# Antibody Fv variants against a Caudoviricetes glutaredoxin domain-containing protein

The target is a glutaredoxin domain-containing protein from Caudoviricetes, and the sequence used may represent a single domain of it. The binding site spans two helical stretches and their adjoining loops.

Target sequence: MVKVYSKYNCKNCKQVKRLLKFSEIDYVEINVEDNEEAFKYVKEELGFSNLPVIVAQDVEPFEFNSIKVNEFVKSHAHG

Starting antibody Fv: VH: QITLKESGPTLVKPTQTLTLTCTFSGFSLTTKFMGVSWIRQPPGKALEWLASIFWEGVILYNPSLKSRLTVTKDTSKNQVVLTMTNMDPVDTATYYCARVDLMLIDYWGQGTLVTVSS VL: DIQMTQSPSSLSTSVGDRVTITCRASQDIEDALAWYQQKPGKAPKLLIYDATSLQSGVASRFSGSGSGTDFTFTISSLQPEDVATYFCQQYYGSHWTFGQGTKLEIK

Structure prediction before any mutation:
């Protein structure tokens, strides 16, 4: 299960979600502004400040980084 | 300044293969989230997306046409090449290449009219 | 595929009039919708993206609204240079599609 942690009015969040959809990678979006536990997880447990944050079973969680996003998409894209 | 320009033959006979080159400047396909798309427009008809190629090397094709299409890139020359096999008169259209920035088409080439006839 | 149904197919109106064009998507596309202007013999020009956002350098008389399946493009006061065909485009999924266009003319 791929999780995308996001916030409102986040250009990078919107763009990454579109890339995941374009690449046919299923994900669940969790908006940290609507979920205190998610906010604490991203900020306090993971120590990240740059959204979106991607969490998946087979990779280390990462905050927004275009190279890491590209590598993630390449390894998870169907086809 | 971002520009794209399509080049290639303007007249093709039925069954022949069309090869078009998009030469662009002002951006690079090594830049994150950049892509180039090919779109065509038959005279007086709707635009039809053909294919896109992205900075990470992912290529997607219109499913109805993908058996006939090949897209390649040469990042060092800022070029993308479209090949379309088995051309037919119904493929007569203006062919555009366009920049994609994060899934949004924002700059278009001027287009090149390709006529397919005997 | 997500089909984009655009209406009207053509429209003839007067300088200064308010123009409204609609697009309907065959499924929910959130706000992944763009509007383009295409003048005869020219490439399309991006006017509106993400349903409501005005592209840089585009006149403020152009606007977009809607989300989900129903979208509206508006010219608040038609100018002579706005004679063109207007298209919507969805980019929600992996297979991008365009509306058939609305040809806008001046009476």
């Amino acid at each position: 299960m791929v999780k995308v942690y996001s916030k409102y009015n986040c250009k990078n969040c919107k763009q990454v979600k579109r890339l995941l959809k374009f690449s046919e990678i299923d994900y669940v979006e969790i908006n940290v502004e609507d979920n205190e536990e998610a906010f604490k997880y991203v900020k306090e447990e993971l120590g990240f400040s740059n959204l979106p944050v991607i969490v998946a079973q087979d990779v280390e969680p990462f905050e927004f980084n275009s190279i890491k996003v590209n590598e993630f998409v390449k390894s998870h894209a169907h086809g | 300044q971002i520009t794209l320009k399509e080049s290639g033959p303007t007249l093709v006979k039925p069954t022949q293969t069309l090869t078009l080159t998009c030469t662009f400047s002002g951006f690079s396909l090594t830049t994150k989230f950049m892509g180039v798309s090919w779109i065509r427009q038959p005279p007086g008809k709707a635009l039809e997306w053909l294919a896109s190629i992205f900075w990470e090397g992912v290529i997607l094709y219109n499913p109805s046409l993908k058996s006939r299409l090949t897209v390649t890139k040469d990042t060092s020359k800022n070029q993308v090449v479209l090949t379309m096999t088995n051309m037919d008169p119904v493929d007569t259209a203006t062919y555009y290449c366009a920049r994609v920035d994060l899934m949004l088409i924002d700059y278009w080439g001027q287009g090149t009219l390709v006529t397919v006839s005997s | 595929d997500i089909q984009m149904t655009q209406s009207p197919s053509s429209l003839s109106t007067s300088v200064g009039d308010r123009v409204t064009i609609t697009c309907r998507a065959s499924q929910d596309i959130e706000d992944a919708l763009a509007w383009y202007q295409q003048k005869p013999g020219k490439a399309p020009k991006l006017l509106i993206y993400d349903a409501t956002s005005l592209q840089s350098g585009v006149a403020s008389r152009f606007s977009g609204s809607g989300s989900g399946t129903d979208f509206t493009f508006t010219i608040s006061s038609l100018q002579p240079e706005d004679v063109a065909t207007y298209f919507c485009q969805q980019y929600y999924g992996s297979h991008w599609t365009f509306g058939q266009g609305t040809k806008l003319e001046i009476k």

Residues are numbered sequentially along each chain, not by an antibody convention, and binder residues are labelled heavy or light. All structures and binding outcomes here are computational estimates, and none has been measured. The starting design has no reliably modelled position on the target. Each candidate is built from, and compared with, the best design so far.

## 1. Light Ala32 to glutamate

Glutamate in place of light Ala32, in CDR-L1, is disfavored by the calculation. Neither version can be placed reliably on the target, so contacts cannot explain the difference. Alanine stays.

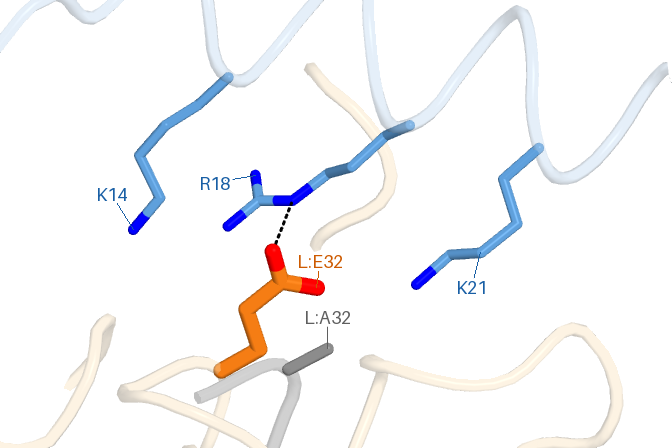
Glutamate in place of light Ala32 is shown near target Lys14, Arg18 and Lys21, with the old side chain gray, the new one orange and target residues blue. The close-ups each come from a single predicted structure, whose polar contacts are dashed; some don't hold up in repeat predictions, and the text doesn't count them.

## 2. Heavy Leu102 to lysine

With lysine in place of heavy Leu102, in CDR-H3, the candidate is predicted to bind more tightly. The complex now takes a defined arrangement, with the lysine resting against target Gln15. A flexible side chain with a charged tip may suit this polar neighbor better than leucine does. The mutation is carried forward.

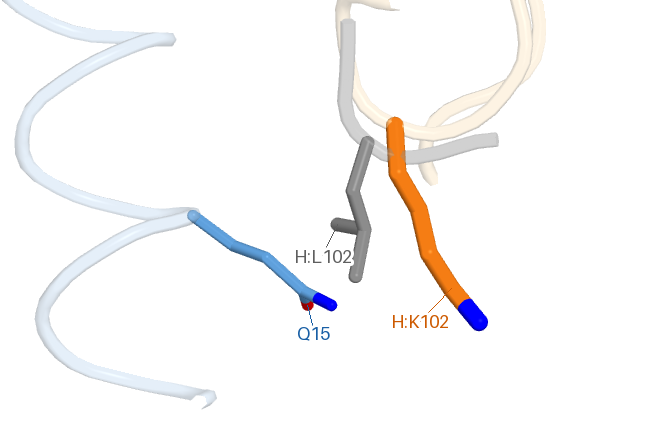
Lysine in place of heavy Leu102 is shown with target Gln15.

## 3. Heavy Leu60 to aspartate

Aspartate in place of heavy Leu60, in CDR-H2, leaves predicted binding about the same. Leucine touches target Phe22 and Ser23, whereas aspartate keeps only Phe22 and brings its negative charge near target Glu24. A new hydrogen bond from the heavy Trp55 backbone to target Asn70 may offset that repulsion. Leucine is retained.

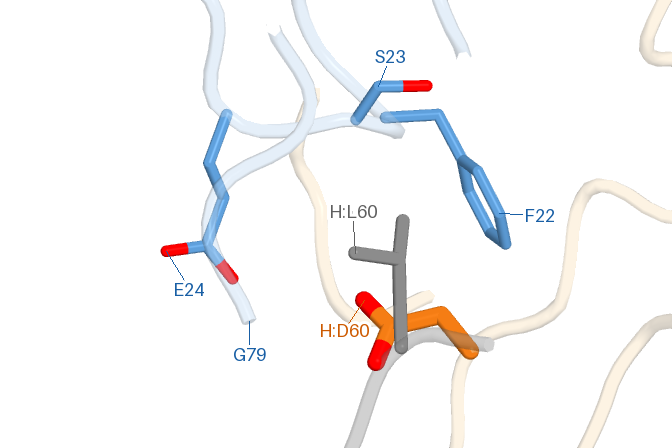
Aspartate in place of heavy Leu60 is shown with target Phe22, Ser23 and Glu24.

## 4. Heavy Phe33 to tyrosine

Tyrosine in place of heavy Phe33, in CDR-H1, gives a far poorer predicted binder. Phenylalanine lies against target Leu19, but with tyrosine the binder's placement becomes uncertain. The added hydroxyl is probably hard to accommodate on this nonpolar surface. Phenylalanine stays.

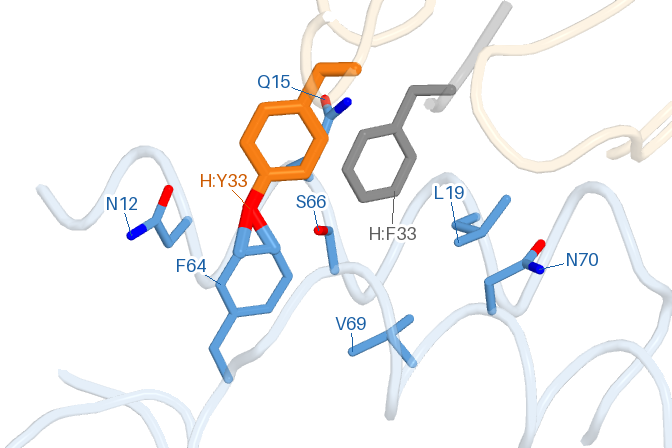
Tyrosine in place of heavy Phe33 is shown with target residues including Gln15, Leu19, Ser66 and Val69.

## 5. Light Tyr92 to aspartate

The calculation is essentially indifferent to aspartate in place of light Tyr92, in CDR-L3. Tyrosine packs against target Lys21, while aspartate forms a salt bridge with it. The two ways of engaging this lysine appear comparable, and the mutation is not adopted.

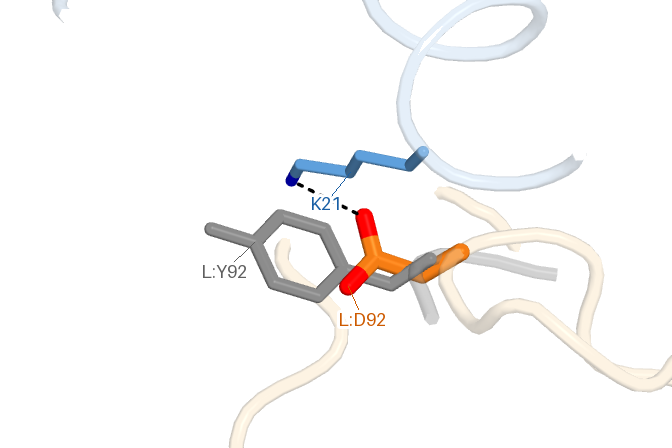
Aspartate in place of light Tyr92 is shown with target Lys21.

## 6. Light Asp31 to isoleucine

With isoleucine in place of light Asp31, in CDR-L1, the candidate is predicted to bind much more weakly. Aspartate makes salt bridges to target Lys14 and Arg18, which a hydrocarbon side chain cannot reproduce. The variant has no dependable binding geometry, suggesting that this charge pairing anchors the light chain. Aspartate is kept.

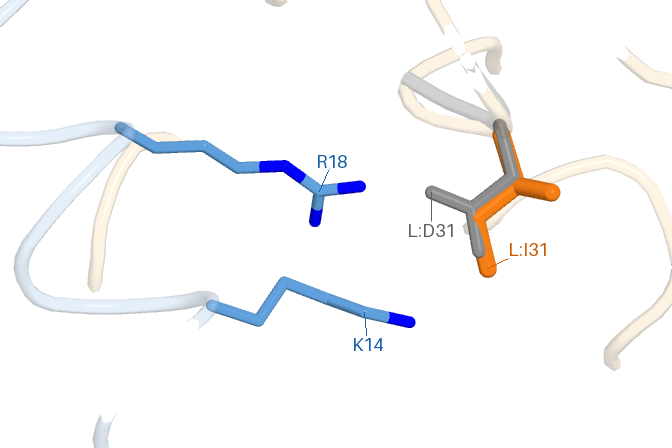
Isoleucine in place of light Asp31 is overlaid on the earlier design's pose beside target Lys14 and Arg18.

## 7. Heavy Phe54 to tryptophan

Tryptophan in place of heavy Phe54, in CDR-H2, is strongly disfavored by the calculation. The original ring meets target Phe22, and the variant cannot be positioned with confidence. The larger indole may not fit the space around that target ring. Phenylalanine remains.

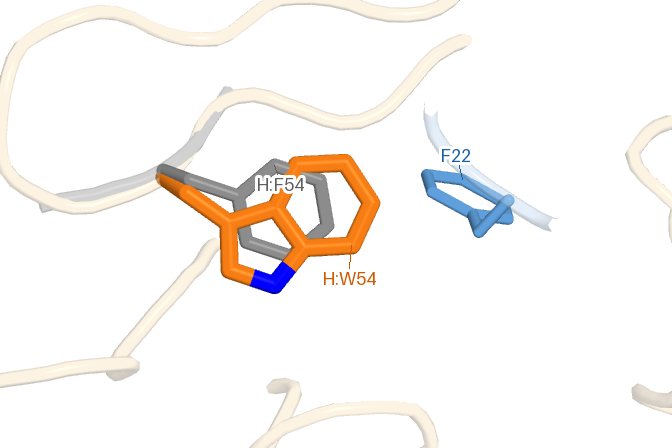
Tryptophan in place of heavy Phe54 is overlaid on the earlier design's pose beside target Phe22.

## 8. Heavy Leu60 to glutamine

Glutamine in place of heavy Leu60 yields a far better predicted binder. Like leucine it touches target Phe22, but it also hydrogen bonds to that residue's backbone and contacts target Glu24 instead of Ser23. Heavy Val58 shifts from target Lys74 to Phe22, which heavy Trp49 leaves. The neutral amide plausibly supplies a polar contact without the repulsion that aspartate brings. Glutamine is carried forward.

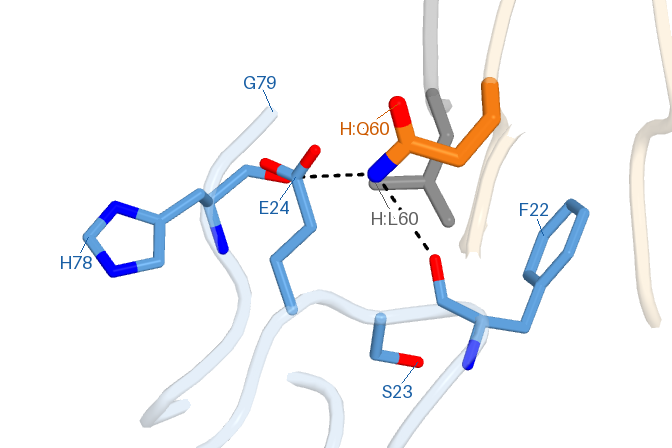
Glutamine in place of heavy Leu60 is shown with target Phe22, Ser23 and Glu24.

## 9. Light Ser94 to aspartate

Aspartate in place of light Ser94, in CDR-L3, weakens predicted binding. Both side chains touch target Phe22 and Glu24, but serine's hydrogen bond to Glu24 gives way to a close pairing of negative charges. Light Glu30 also approaches the like-charged target Glu29. These costs seem to outweigh new contacts from heavy Trp49 to target Phe22 and, by hydrogen bond, from heavy Gln60 to target Glu24. Serine stays.

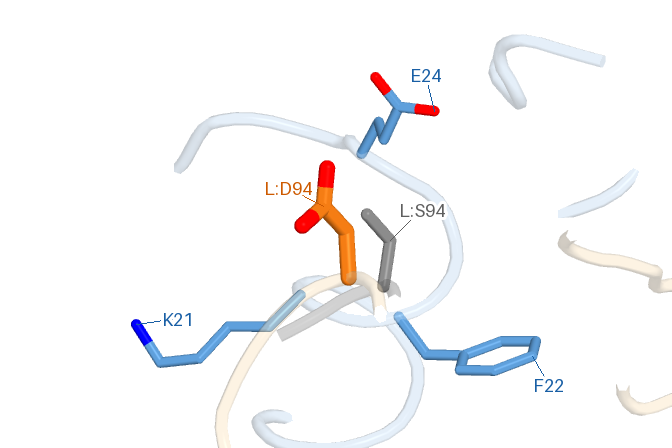
Aspartate in place of light Ser94 is shown with target Lys21, Phe22 and Glu24.

## 10. Heavy Ser52 to asparagine

The candidate with asparagine in place of heavy Ser52, in CDR-H2, is a poorer predicted binder. Either residue contacts target Phe22, but with asparagine present, heavy Val58 loses its own contact there. The larger side chain may disturb neighboring packing, and serine is retained.

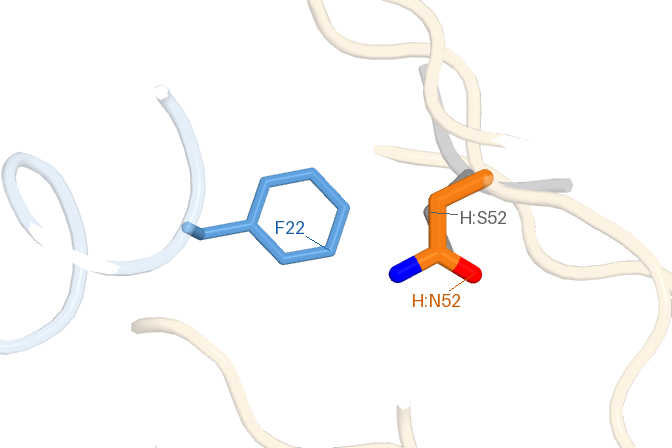
Asparagine in place of heavy Ser52 is shown with target Phe22.

## 11. Light Ser94 to isoleucine

Much weaker binding is predicted for isoleucine in place of light Ser94. Contact with target Phe22 and Glu24 persists, but the hydrogen bond to Glu24 disappears. Aspartate loses the same bond, which suggests that serine's small, hydrogen-donating side chain matters here. The mutation is dropped.

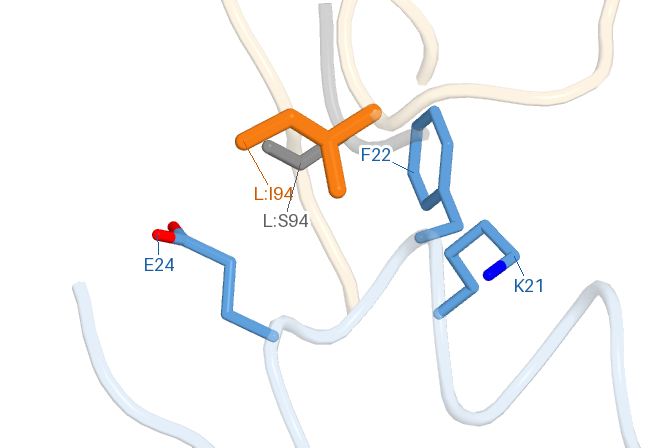
Isoleucine in place of light Ser94 is shown with target Lys21, Phe22 and Glu24.

## 12. Heavy Lys32 to proline

Proline in place of heavy Lys32, in CDR-H1, is favored by the calculation. Both residues sit against target Ser66, so the contacts do not explain the gain, although proline may stiffen the loop in a suitable shape. This candidate becomes the best design so far.

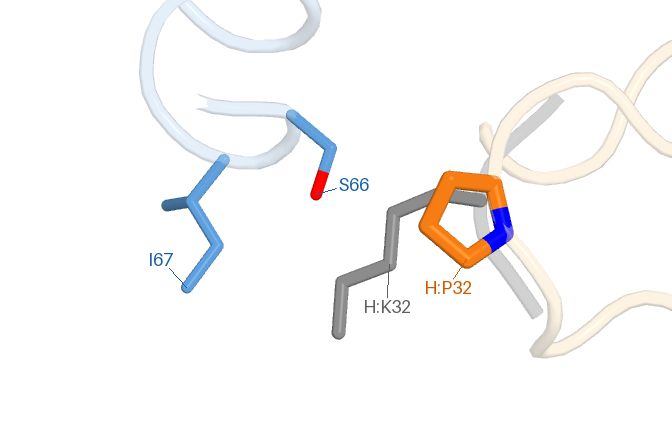
Proline in place of heavy Lys32 is shown with target Ser66 and Ile67.

## 13. Light Asp50 to phenylalanine and light Tyr92 to valine

Phenylalanine in place of light Asp50, in CDR-L2, together with valine in place of light Tyr92, gives a poorer predicted binder. Aspartate's salt bridges to target Lys14 and Arg18 are reduced to packing against Lys14. Valine only grazes target Arg18 and Lys21, where tyrosine rests on Lys21. Light Tyr91 also leaves target Arg18, although light Glu30 gains salt bridges to target Arg18 and Lys21. Neither mutation can be blamed alone, and neither is kept.

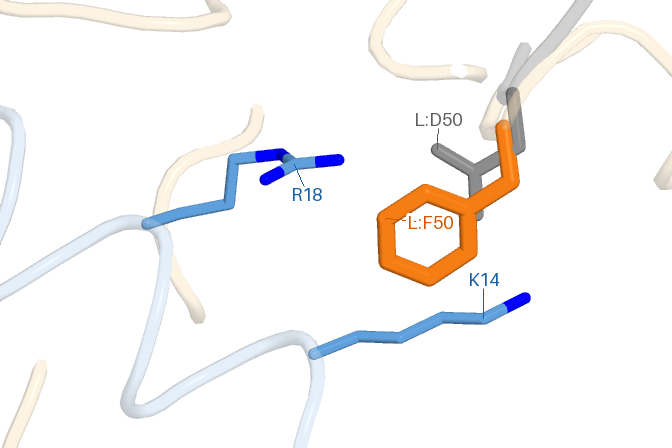
Phenylalanine in place of light Asp50 is shown with target Lys14 and Arg18.

## 14. Heavy Gln60 and light Ser94 to arginine

With arginine in place of both heavy Gln60 and light Ser94, the candidate is predicted to bind far more weakly. Heavy Arg60 hydrogen bonds to the target backbone at Ser23 and His78 instead of Phe22, and light Arg94 replaces serine's hydrogen bond to target Glu24 with a salt bridge. Heavy Trp49 and Lys66 also gain contacts, with target Phe22 and Gly79 respectively. These seemingly favorable interactions do not explain the result, though two long, charged side chains may be costly to confine. Both mutations are dropped.

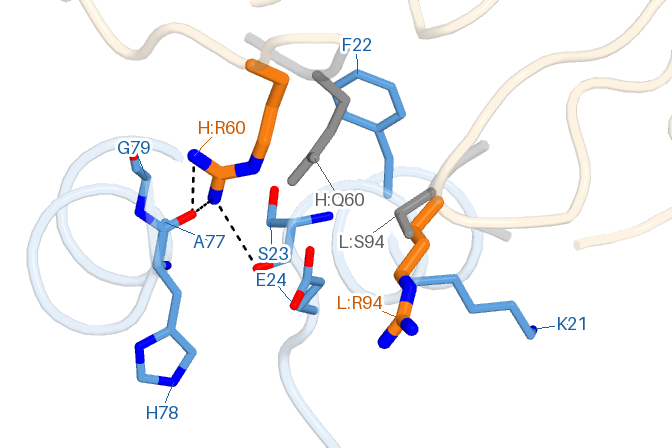
Arginines in place of heavy Gln60 and light Ser94 are shown with target residues including Phe22, Ser23, Glu24 and His78.

## 15. Light Trp96 to valine

The calculation disfavors valine in place of light Trp96, in CDR-L3. Tryptophan packs against target Phe22, whereas valine makes no consistent contact with the target, probably because it is too short to reach. Tryptophan stays.

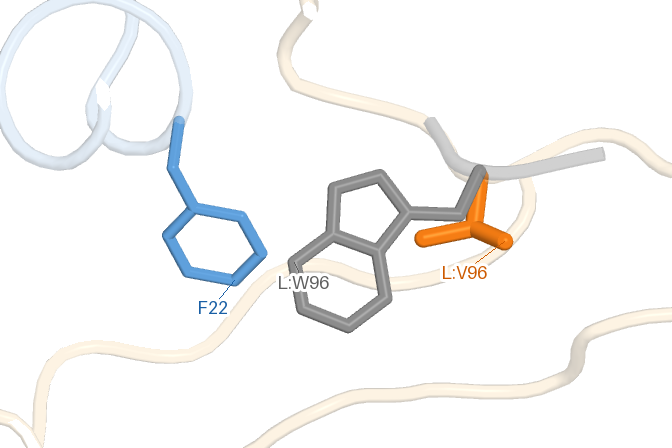
Valine in place of light Trp96 is shown with target Phe22.

## 16. Heavy Trp55 to serine and heavy Gly57 to aspartate

Serine in place of heavy Trp55 and aspartate in place of heavy Gly57, both in CDR-H2, produce a far better predicted binder. Tryptophan's packing against target Leu19 and Asn70 gives way to a serine hydrogen bond with Asn70. Aspartate reaches target Lys74, whereas glycine has no lasting contact. Heavy Glu56 now touches target Leu19, and heavy Pro32 adds target Ile67 and Asn70, while heavy Phe33 loses target Phe64. Removing the bulky ring may let the loops settle closer, but the two contributions cannot be separated. Both mutations are kept.

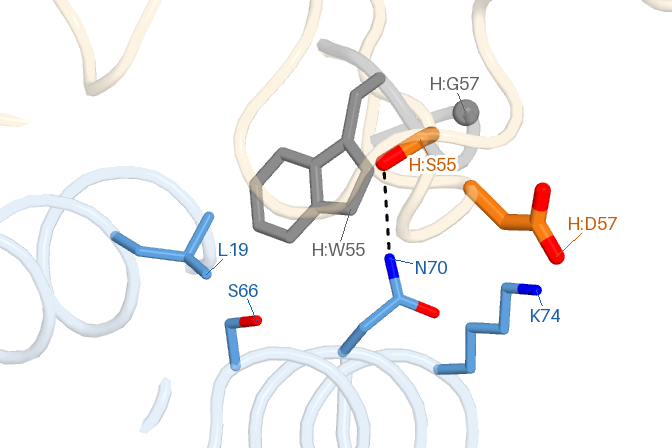
Serine in place of heavy Trp55 and aspartate in place of heavy Gly57 are shown with target Leu19, Ser66, Asn70 and Lys74.

## The best design overall

Candidate 16 is the best of the series, carrying Pro32, Ser55, Asp57, Gln60 and Lys102 in the heavy chain with an unchanged light chain. It is predicted to bind much more tightly than the starting design, and its interface is modelled with confidence.

Final sequence: VH: QITLKESGPTLVKPTQTLTLTCTFSGFSLTTPFMGVSWIRQPPGKALEWLASIFSEDVIQYNPSLKSRLTVTKDTSKNQVVLTMTNMDPVDTATYYCARVDKMLIDYWGQGTLVTVSS VL: DIQMTQSPSSLSTSVGDRVTITCRASQDIEDALAWYQQKPGKAPKLLIYDATSLQSGVASRFSGSGSGTDFTFTISSLQPEDVATYFCQQYYGSHWTFGQGTKLEIK

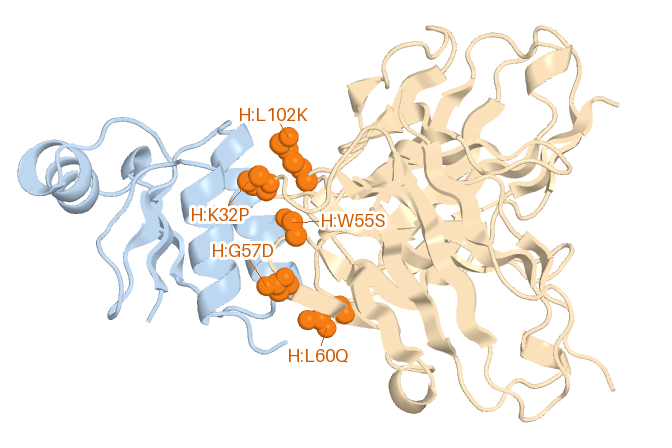
The final complex is shown with the target pale blue, the binder pale orange and side chains that differ from the start as orange spheres.

## What this target wants from a binder

The predictions favor closely fitted packing around target Phe22 and Leu19. Aromatic heavy Phe54 and light Trp96, nonpolar heavy Val58 and Met103, and small heavy Ser52 surround the former, while heavy Phe33 covers the latter. Target Lys14 and Arg18 call for acidic partners, supplied by light Asp31 and Asp50. Light position 92 is more tolerant, engaging target Lys21 with either tyrosine or aspartate.

Around this core, the calculation prefers neutral hydrogen bonding from heavy Gln60 to the target Phe22 backbone and from light Ser94 to target Glu24. It also favors heavy Lys102 beside target Gln15, heavy Pro32 beside target Ser66 and, as a pair, heavy Ser55 and Asp57 facing target Asn70 and Lys74.

The predictions argue against enlarging heavy Phe33, Ser52 or Phe54, shrinking light Trp96, or putting glutamate at light position 32. They likewise discourage removing the acids that face target Lys14 and Arg18, or exchanging light Ser94 for an acidic or nonpolar side chain.